# Shaping a minibinder against an alpha-tubulin acetyltransferase

The target is alpha-tubulin N-acetyltransferase from Saprolegniaceae, possibly just one domain of it: MDLEWRGISCPASMRCCTLDELLATLPSDRERLEAQIDRLGEQSAEAQGLRQPITSMVLVQSPKSLDEGHIVHVLVDDRQNGEIVGYLKTGTKHLYYMTAAGAYKEMDPVCVLDFYVVQQRHGHGAMLFRSMLERLQLRAKDLAYDRPSPKLGPFLAKYFGLRSFVPQSNRFVLFDAYFETTQ

The starting design is a helical minibinder of 73 residues: MSFVQEIMEQGKGLSDEEWLKFLDRLEESLREQYKNQEGSEEKMTEEELDEKLQDVANVKLYVQMRMEEKAKQ

Predicted starting complex, target first:
Amino acid sequence: MDLEWRGISCPASMRCCTLDELLATLPSDRERLEAQIDRLGEQSAEAQGLRQPITSMVLVQSPKSLDEGHIVHVLVDDRQNGEIVGYLKTGTKHLYYMTAAGAYKEMDPVCVLDFYVVQQRHGHGAMLFRSMLERLQLRAKDLAYDRPSPKLGPFLAKYFGLRSFVPQSNRFVLFDAYFETTQ
Amino acid sequence: MSFVQEIMEQGKGLSDEEWLKFLDRLEESLREQYKNQEGSEEKMTEEELDEKLQDVANVKLYVQMRMEEKAKQ
């Protein structure tokens, strides 16, 4: 479903791409951009109460990230000398899902693993999320959400109707709609 | 029984507002238990604390989204 984002306003100078695309197109800025990702990863960890970042240049280059197909989607503000002002990391995880009946089943969903924007309530998160869905050719219901923030839930409910889920003991939220075959 | 299942059972019958208060108290209790556990035989690791706090956060999200659904009717 194509989303109607009429209530979200962003400057025209903003663009979304992957971190790999950004580093490839701005090779002379590589060191600066890598430092920005590391700094944002630290800010994301702090915002989530984590002891250490789950996104950094070392981590994105790790064998685990390659095995899980991690993609770092980035929002760039070209007015600020091409500054990265937010990111969203996706990847595939092997999960044990507990159904409402108490049975477990194994699955390998594509997940939102980390999601951070520097300036909140400016539509930046929505731009990143839409860009990620378009790139991956997925619907919001087709994803698992690692450590979803209190703000992400209402966003998903408002724009995608995603509300009901069975609470899990594995950090992830999969909405009940994930298991439905309808669009 | 998983910790999430224990939370859901213990909160059974609470209103949404009572749920949020219960979950806040549980979160505080977990942090206090971790802080005060030196010398205890059943110590909680920092990783175990983080896992339990995330379980509480996800149940809190579940309650909050249910509250938002009721408010839109």

The site consists mostly of target loops. One carries Leu50 and Arg51, another Arg147 and Pro148, and a long stretch runs from Leu162 to Phe175, offering both arginines and nonpolar side chains such as Phe165 and Pro167. A helix adds Gly153, Pro154 and Ala157, and a strand adds Met98. The binder lays its third helix across this surface, while its first helix reaches Met98, Pro167 and Ser169.

Every structure and outcome here is computed, so the verdicts reflect predictions and no measured affinity. Each trial mutates the current lead, the best design so far, and is compared with it.

## The third helix and its surroundings

Problem 1: What happens when Y62F removes a hydroxyl from the binder's third helix?

Solution: The mutation is computed to be unfavorable, and the starting design stays. Tyr62 rests against the target's Phe165 and Pro167, whereas the variant cannot be placed on the target with confidence. Phenylalanine keeps the ring and tyrosine shows no hydrogen bond to the target, so the contacts leave this unexplained.

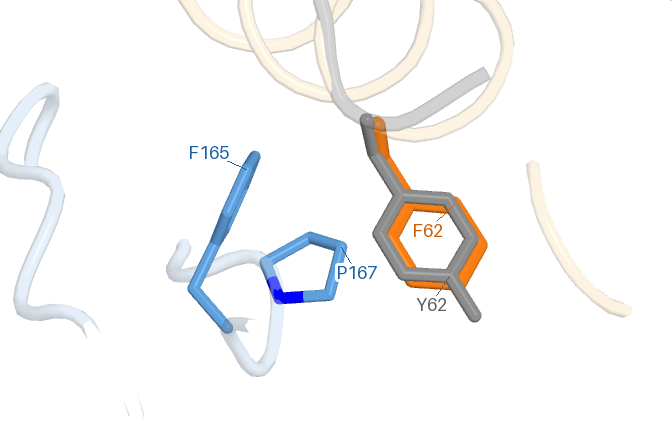
Y62F beside target Phe165 and Pro167, with the old side chain gray, the new one orange and target residues blue. Each close-up shows one of several predicted models, with close polar atoms joined by dashes; the text follows the consensus of the predictions, so the two can differ.

Problem 2: How does E17D, in the second helix, fare?

Solution: It is computed to be neutral and is not kept. The side chain shortens but holds its charge, and neither version makes lasting contact with the target.

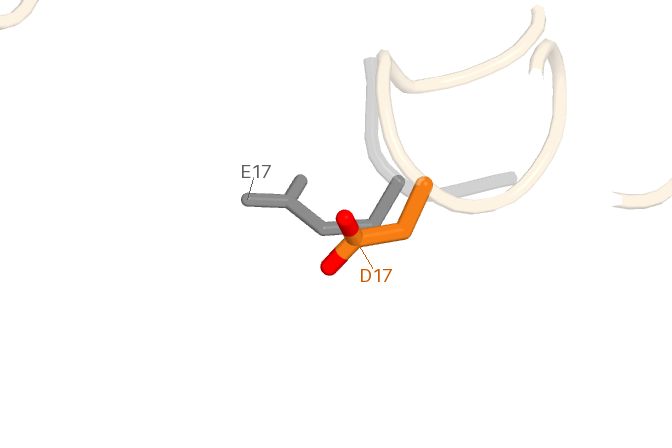
E17D, with no target residue near enough to draw.

Problem 3: What does the same shortening do in the third helix, as E46D?

Solution: E46D is computed to be favorable and becomes the current lead. Glu46 lies against the target's Arg51 and forms a salt bridge with it. Aspartate still touches that arginine but lacks the bridge in this model, so the contacts do not account for the gain.

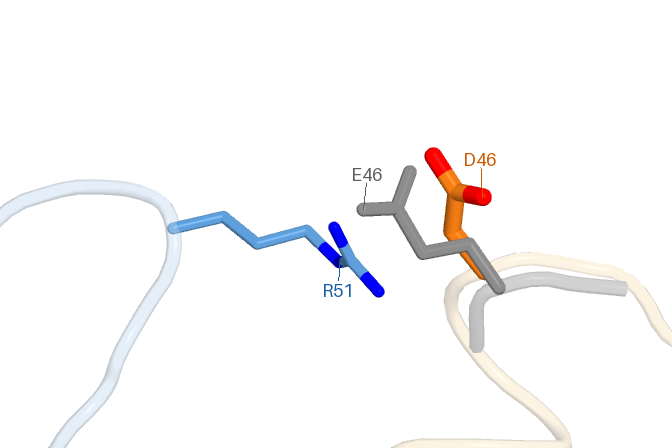
E46D next to target Arg51.

Problem 4: What comes of L49M, a turn further along?

Solution: The computed effect is neutral, so leucine stays. The binder's Leu49 only grazes the target's Arg51, and the more flexible methionine finds no regular partner. This position appears peripheral.

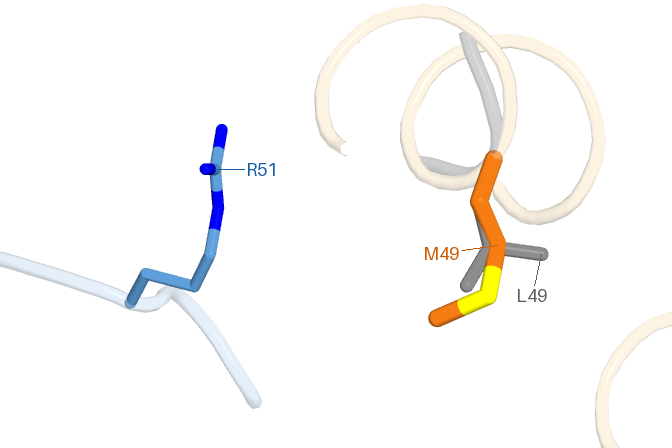
L49M near target Arg51.

Problem 5: How does M65F fare toward the far end of the third helix?

Solution: It is computed to be strongly favorable and joins the current lead. Met65 sits against the target's Gly153, Arg163 and Phe175. Phenylalanine keeps Gly153 and Arg163, leaves Phe175, and reaches Ala157 and Phe165. A broad, rigid ring plausibly fits this patch better than a flexible chain, since glycine and alanine leave room and Phe165 offers an aromatic neighbor.

The rest of the interface shifts too. The binder's Val4 gains a backbone hydrogen bond to target Ser169, Met8 meets Pro167, and Asp50 settles against Leu50. In exchange, binder Asp50 loses its salt bridge to Arg51, Leu61 leaves Pro148, and Glu69 stops resting on Arg163.

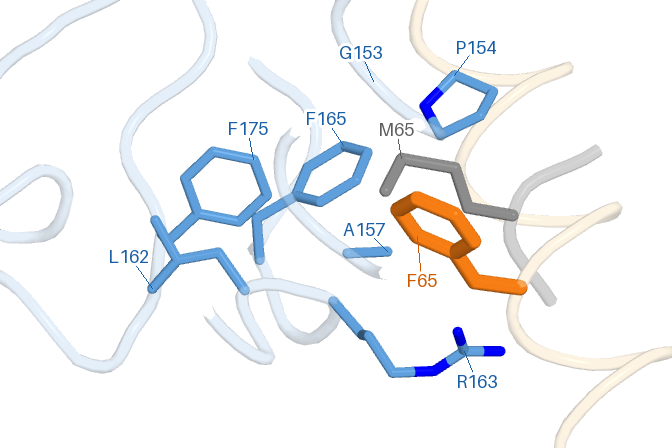
M65F among target Gly153, Ala157, Arg163, Phe165 and Phe175.

## The N-terminus and the second helix

Problem 6: What is the effect of S2T, in the binder's opening loop?

Solution: This trial is computed to be neutral, and serine remains. Both side chains carry a hydroxyl and both hydrogen-bond to the target's Ser169, so threonine's extra methyl seems to add little.

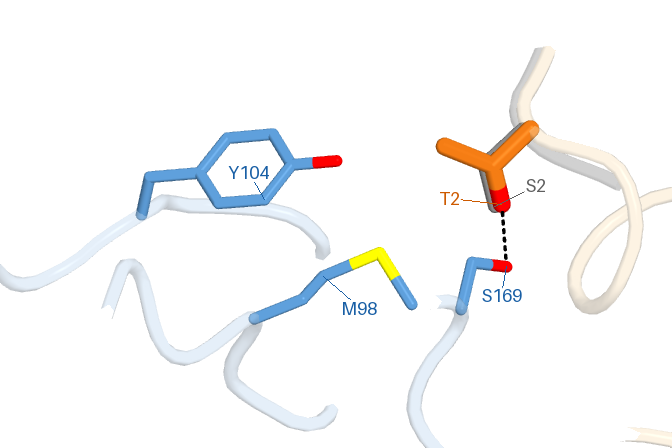
S2T with target Met98, Tyr104 and Ser169.

Problem 7: How does S29A fare in the second helix?

Solution: The computation finds no real difference, and the mutation is set aside. Alanine generally suits helices better than serine, but neither residue engages the target consistently here.

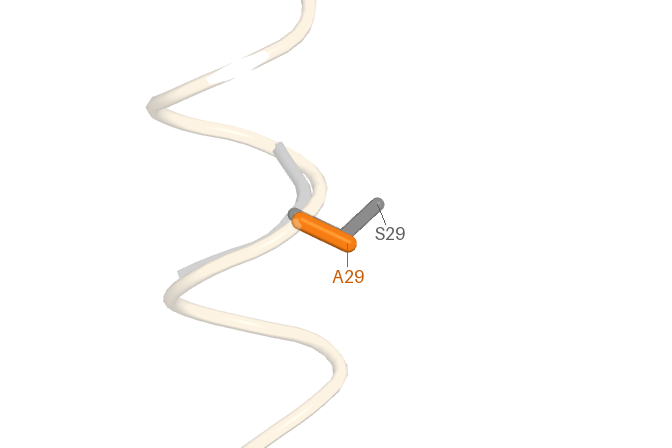
S29A, with no target residue within drawing range.

## The middle of the third helix

Problem 8: What follows when D50Y places an aromatic ring beside the target's Leu50?

Solution: D50Y is computed to be strongly unfavorable and is dropped. Like the binder's Asp50, tyrosine touches target Leu50, and it also lies against Gly49 and hydrogen-bonds to that residue's backbone. Elsewhere, binder Val4 loses its hydrogen bond to Ser169, while Glu51 loses its contact with Asn170 and Asp55 its bond to the Asn170 backbone. The bulky ring may nudge the binder out of position, at a cost that its local gains cannot repay.

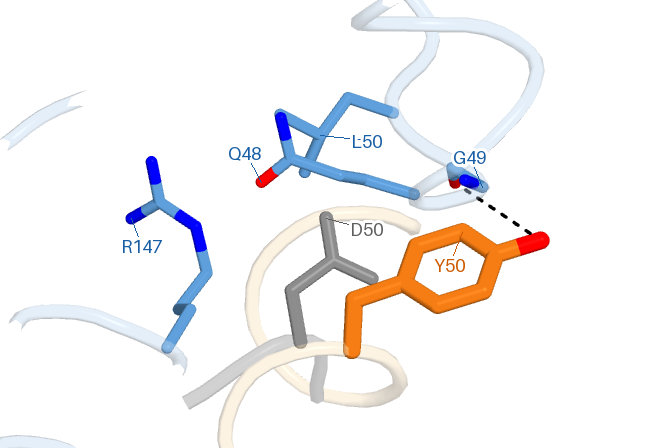
D50Y beside target Gln48, Gly49, Leu50 and Arg147.

Problem 9: How do D50Q, E51D and D55I fare together?

Solution: The combination is computed to be favorable, and all three enter the current lead. The binder's Gln50 keeps the contact with target Leu50. Binder Glu51 touches Asn170 and Arg171 and forms a salt bridge with the latter, whereas Asp51 gives up the packing and pairs with both Arg147 and Arg171. Binder Asp55 touches Ser169 and hydrogen-bonds to the backbone of Asn170 and Arg171; Ile55 instead lies against Ser169 and Asn170. The binder's Ser2 and Val4 also lose their hydrogen bonds to Ser169.

An acid shared between arginines and a nonpolar cover for the loop are both plausible benefits, but this trial cannot assign credit to any one mutation.

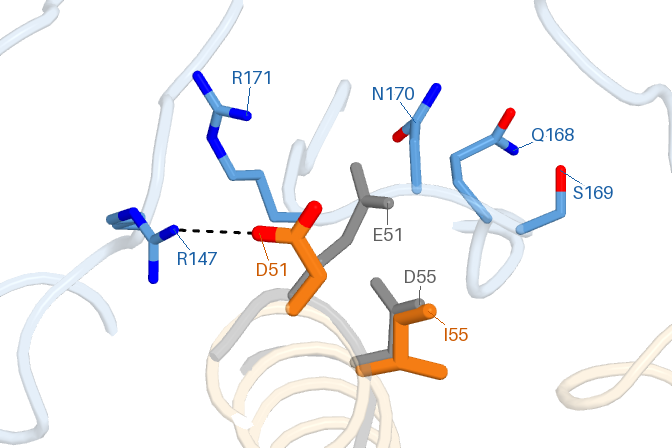
D55I and E51D with target Arg147, Ser169, Asn170 and Arg171.

Problem 10: What does N58R do at the center of the interface?

Solution: Its computed effect is strongly unfavorable, so asparagine stays. The binder's Asn58 hydrogen-bonds to the backbone of target Arg171 and nestles against Val173. With arginine, no reliable binding arrangement emerges. A compact, neutral amide seems well matched to this spot, where a long, positive side chain could crowd the loop and repel the target's arginines.

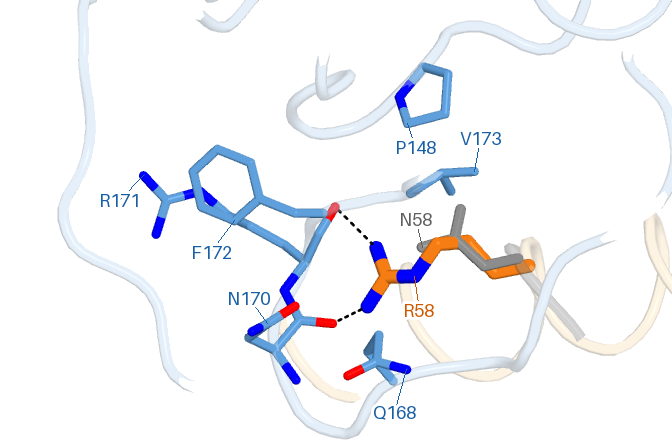
N58R among target Pro148, Asn170, Arg171 and Val173.

## The edges of the site and the Phe165 patch

Problem 11: What happens when Q50E restores a negative charge at binder position 50?

Solution: The outcome is computed to be neutral, and Gln50 is retained. Glutamate preserves the contact with target Leu50 and adds a hydrogen bond to the backbone of Arg51, while the binder's Tyr34 loses its own hydrogen bond to Arg51. The two changes may cancel.

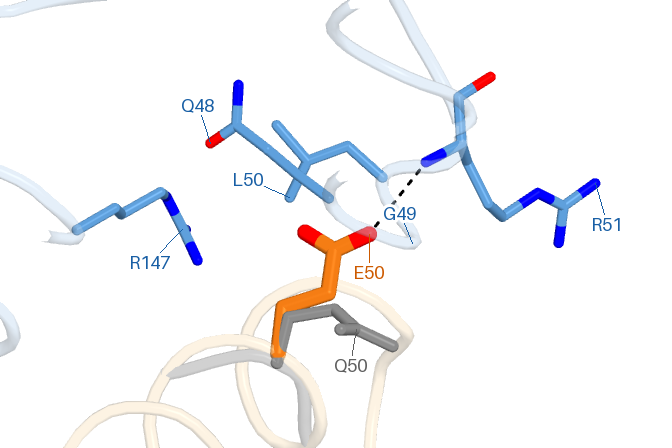
Q50E beside target Gly49, Leu50, Arg51 and Arg147.

Problem 12: How does Q5S fare in the first helix?

Solution: It too is computed to be neutral and is not adopted. The binder's Gln5 leans on target Met98, which the shorter serine only brushes. That contact apparently contributes little.

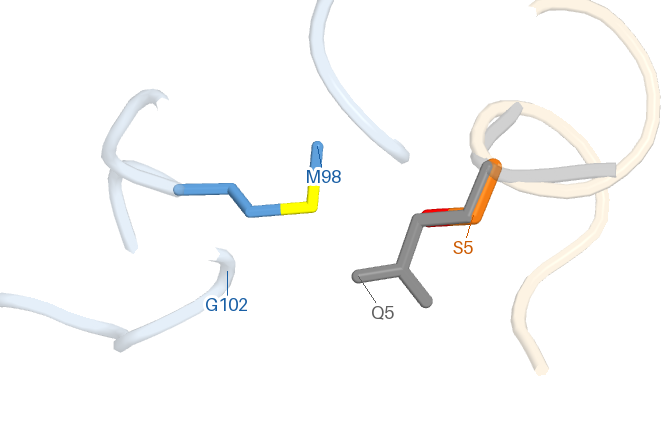
Q5S near target Met98 and Gly102.

Problem 13: What is the joint effect of Q50A, L61M and K72A?

Solution: Together they are computed to be neutral, leaving the current lead in place. At binder position 50, glutamine's contact with target Leu50 fades to alanine's light touch on Leu50 and Arg147. Leu61 lies against target Gly153 and Phe165, while methionine meets Phe165 and Val173. Ala72 removes the positive charge that Lys72 holds near target Arg163 and makes no lasting contact. Relief of that repulsion could be masked by a loss elsewhere, or each mutation may simply matter little.

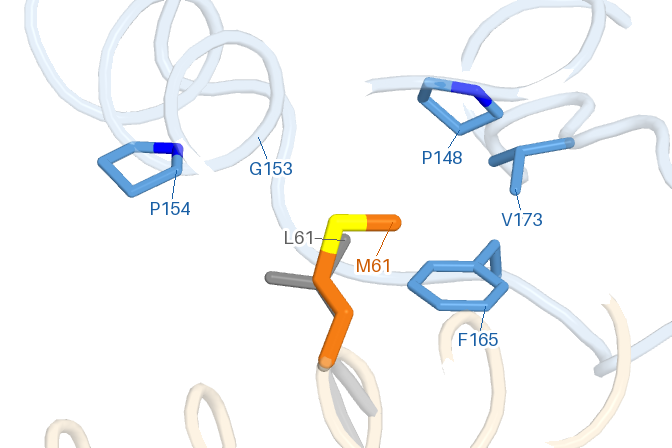
L61M among target Gly153, Phe165 and Val173.

## Polar contacts with the target's arginine loops

Problem 14: How does the binder respond to Y34F, Q54D and N58D together?

Solution: This set is computed to be strongly unfavorable, and none of it is kept. In the current lead, binder Tyr34 hydrogen-bonds to target Arg51. Gln54 lies along Arg147 and Arg171 and bonds to the backbone of Pro148, and Asn58 bonds to the backbone of Arg171 while touching Val173. The variant yields no trustworthy complex.

Phenylalanine lacks tyrosine's hydroxyl, and aspartate cannot donate a hydrogen bond to a backbone carbonyl as an amide can. Those losses may outweigh any attraction to the arginines, although no single mutation can be blamed.

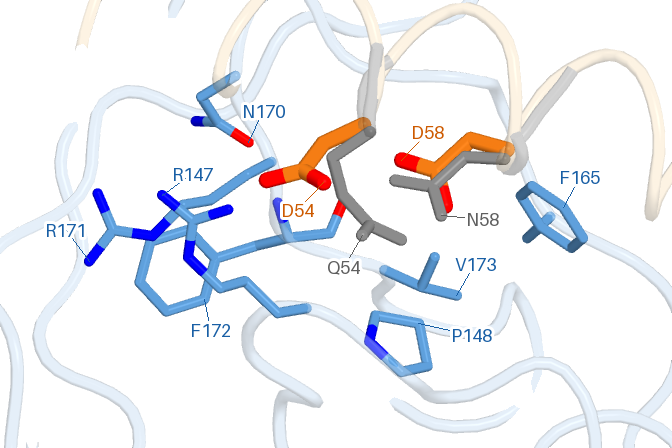
N58D and Q54D, with the variant laid onto the earlier design's pose, near target Arg147, Pro148, Arg171 and Val173.

Problem 15: What does D46S do opposite the target's Arg51?

Solution: The mutation is computed to be neutral, so aspartate stays. In the current lead, binder Asp46 both touches Arg51 and forms a salt bridge with it; serine keeps only the touch. Since both short residues do well and the longer glutamate fared worse earlier, size may matter more than charge here.

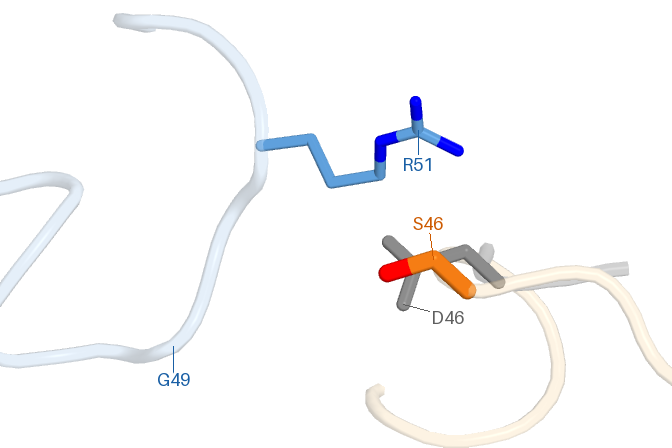
D46S with target Gly49 and Arg51.

## Contacts with Phe165 and Leu50

Problem 16: How does Y62N fare against the target's Phe165 and Pro167?

Solution: Y62N is computed to be neutral and is not carried forward. Asparagine touches both residues, as tyrosine does, though the binder's Met8 slips off Pro167. A ring is evidently dispensable in this lead. Tyrosine and asparagine share a polar tip that phenylalanine lacks, but Y62F was made in a different background, so that link is tentative.

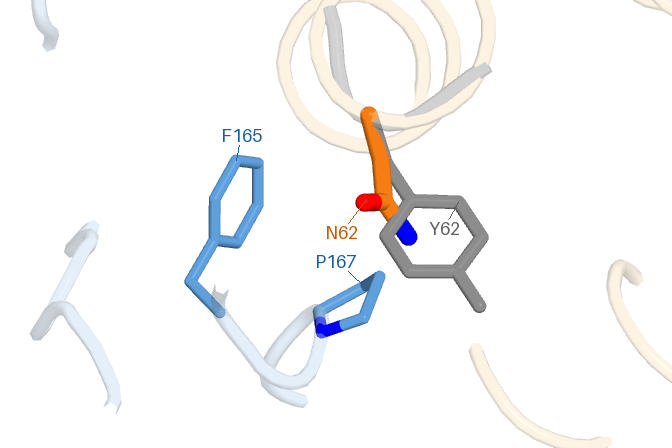
Y62N beside target Phe165 and Pro167.

Problem 17: What comes of shortening the amide with Q50N?

Solution: The computed result is again neutral, and glutamine remains. Asparagine still rests on target Leu50, while binder Tyr34 loses its hydrogen bond to Arg51. As with Q50E, the design seems able to spare that bond.

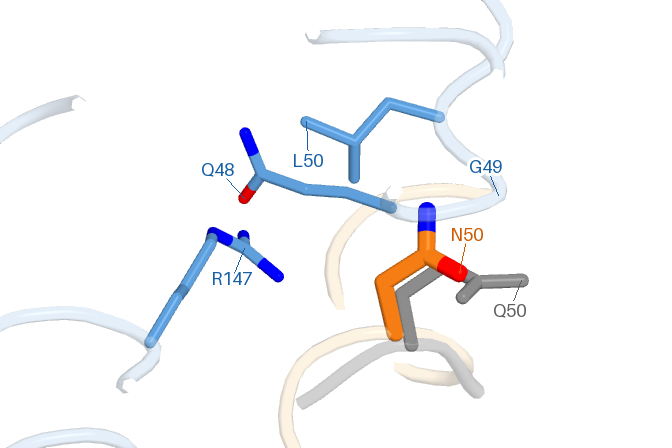
Q50N near target Gln48, Gly49, Leu50 and Arg147.

Problem 18: What does L61M do on its own?

Solution: Alone, it is computed to be neutral, and leucine stays. Methionine holds on to target Phe165 and exchanges Gly153 for Val173. Either nonpolar side chain appears to cover this patch adequately.

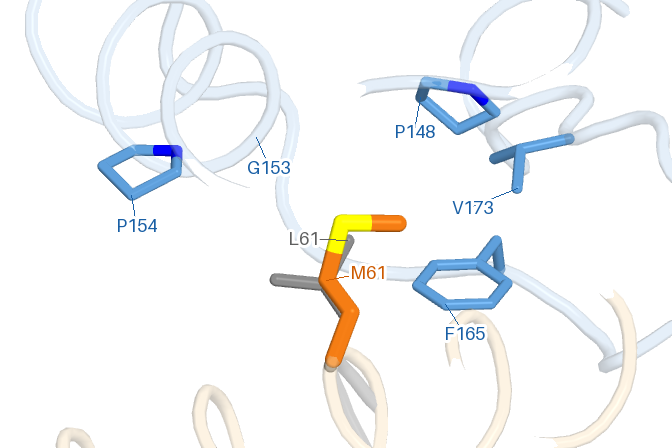
L61M with target Pro148, Gly153, Phe165 and Val173.

## What this target wants from a binder

The best design comes from trial 9 and carries E46D, D50Q, E51D, D55I and M65F. It is computed to be far more favorable than the start, with a confidently predicted interface.

Its sequence is: MSFVQEIMEQGKGLSDEEWLKFLDRLEESLREQYKNQEGSEEKMTDEELQDKLQIVANVKLYVQFRMEEKAKQ

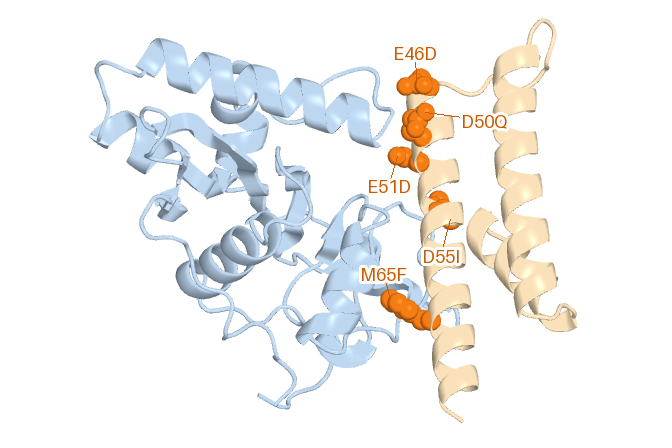
The whole final complex, with the target pale blue, the binder pale orange and side chains that differ from the start as orange spheres.

The predictions favor an interface carried by the binder's third helix. The largest gain comes from phenylalanine at position 65, against the target's Ala157, Arg163 and Phe165. Nearby, position 61 accepts leucine or methionine. Position 62 accepts tyrosine or asparagine, while phenylalanine fares poorly in the starting design.

At the center, the models favor keeping Asn58 and probably Gln54, neutral amides that hydrogen-bond to the target's backbone. Binder Asp51, paired with target Arg147 and Arg171, and Ile55, covering Ser169 and Asn170, are supported as a set with Gln50. Opposite the target's Arg51, a short side chain at position 46 is preferred and need not be charged. Position 50 tolerates several small or medium residues, and the mutations tried at 2, 5, 17, 29 and 49 make little difference.

The changes to avoid, by these predictions, are tyrosine at binder position 50, arginine at 58, and the combination of Y34F with aspartates at 54 and 58. Although the site is rich in arginine, fit and backbone hydrogen bonding appear to be better guides than simply adding negative charge.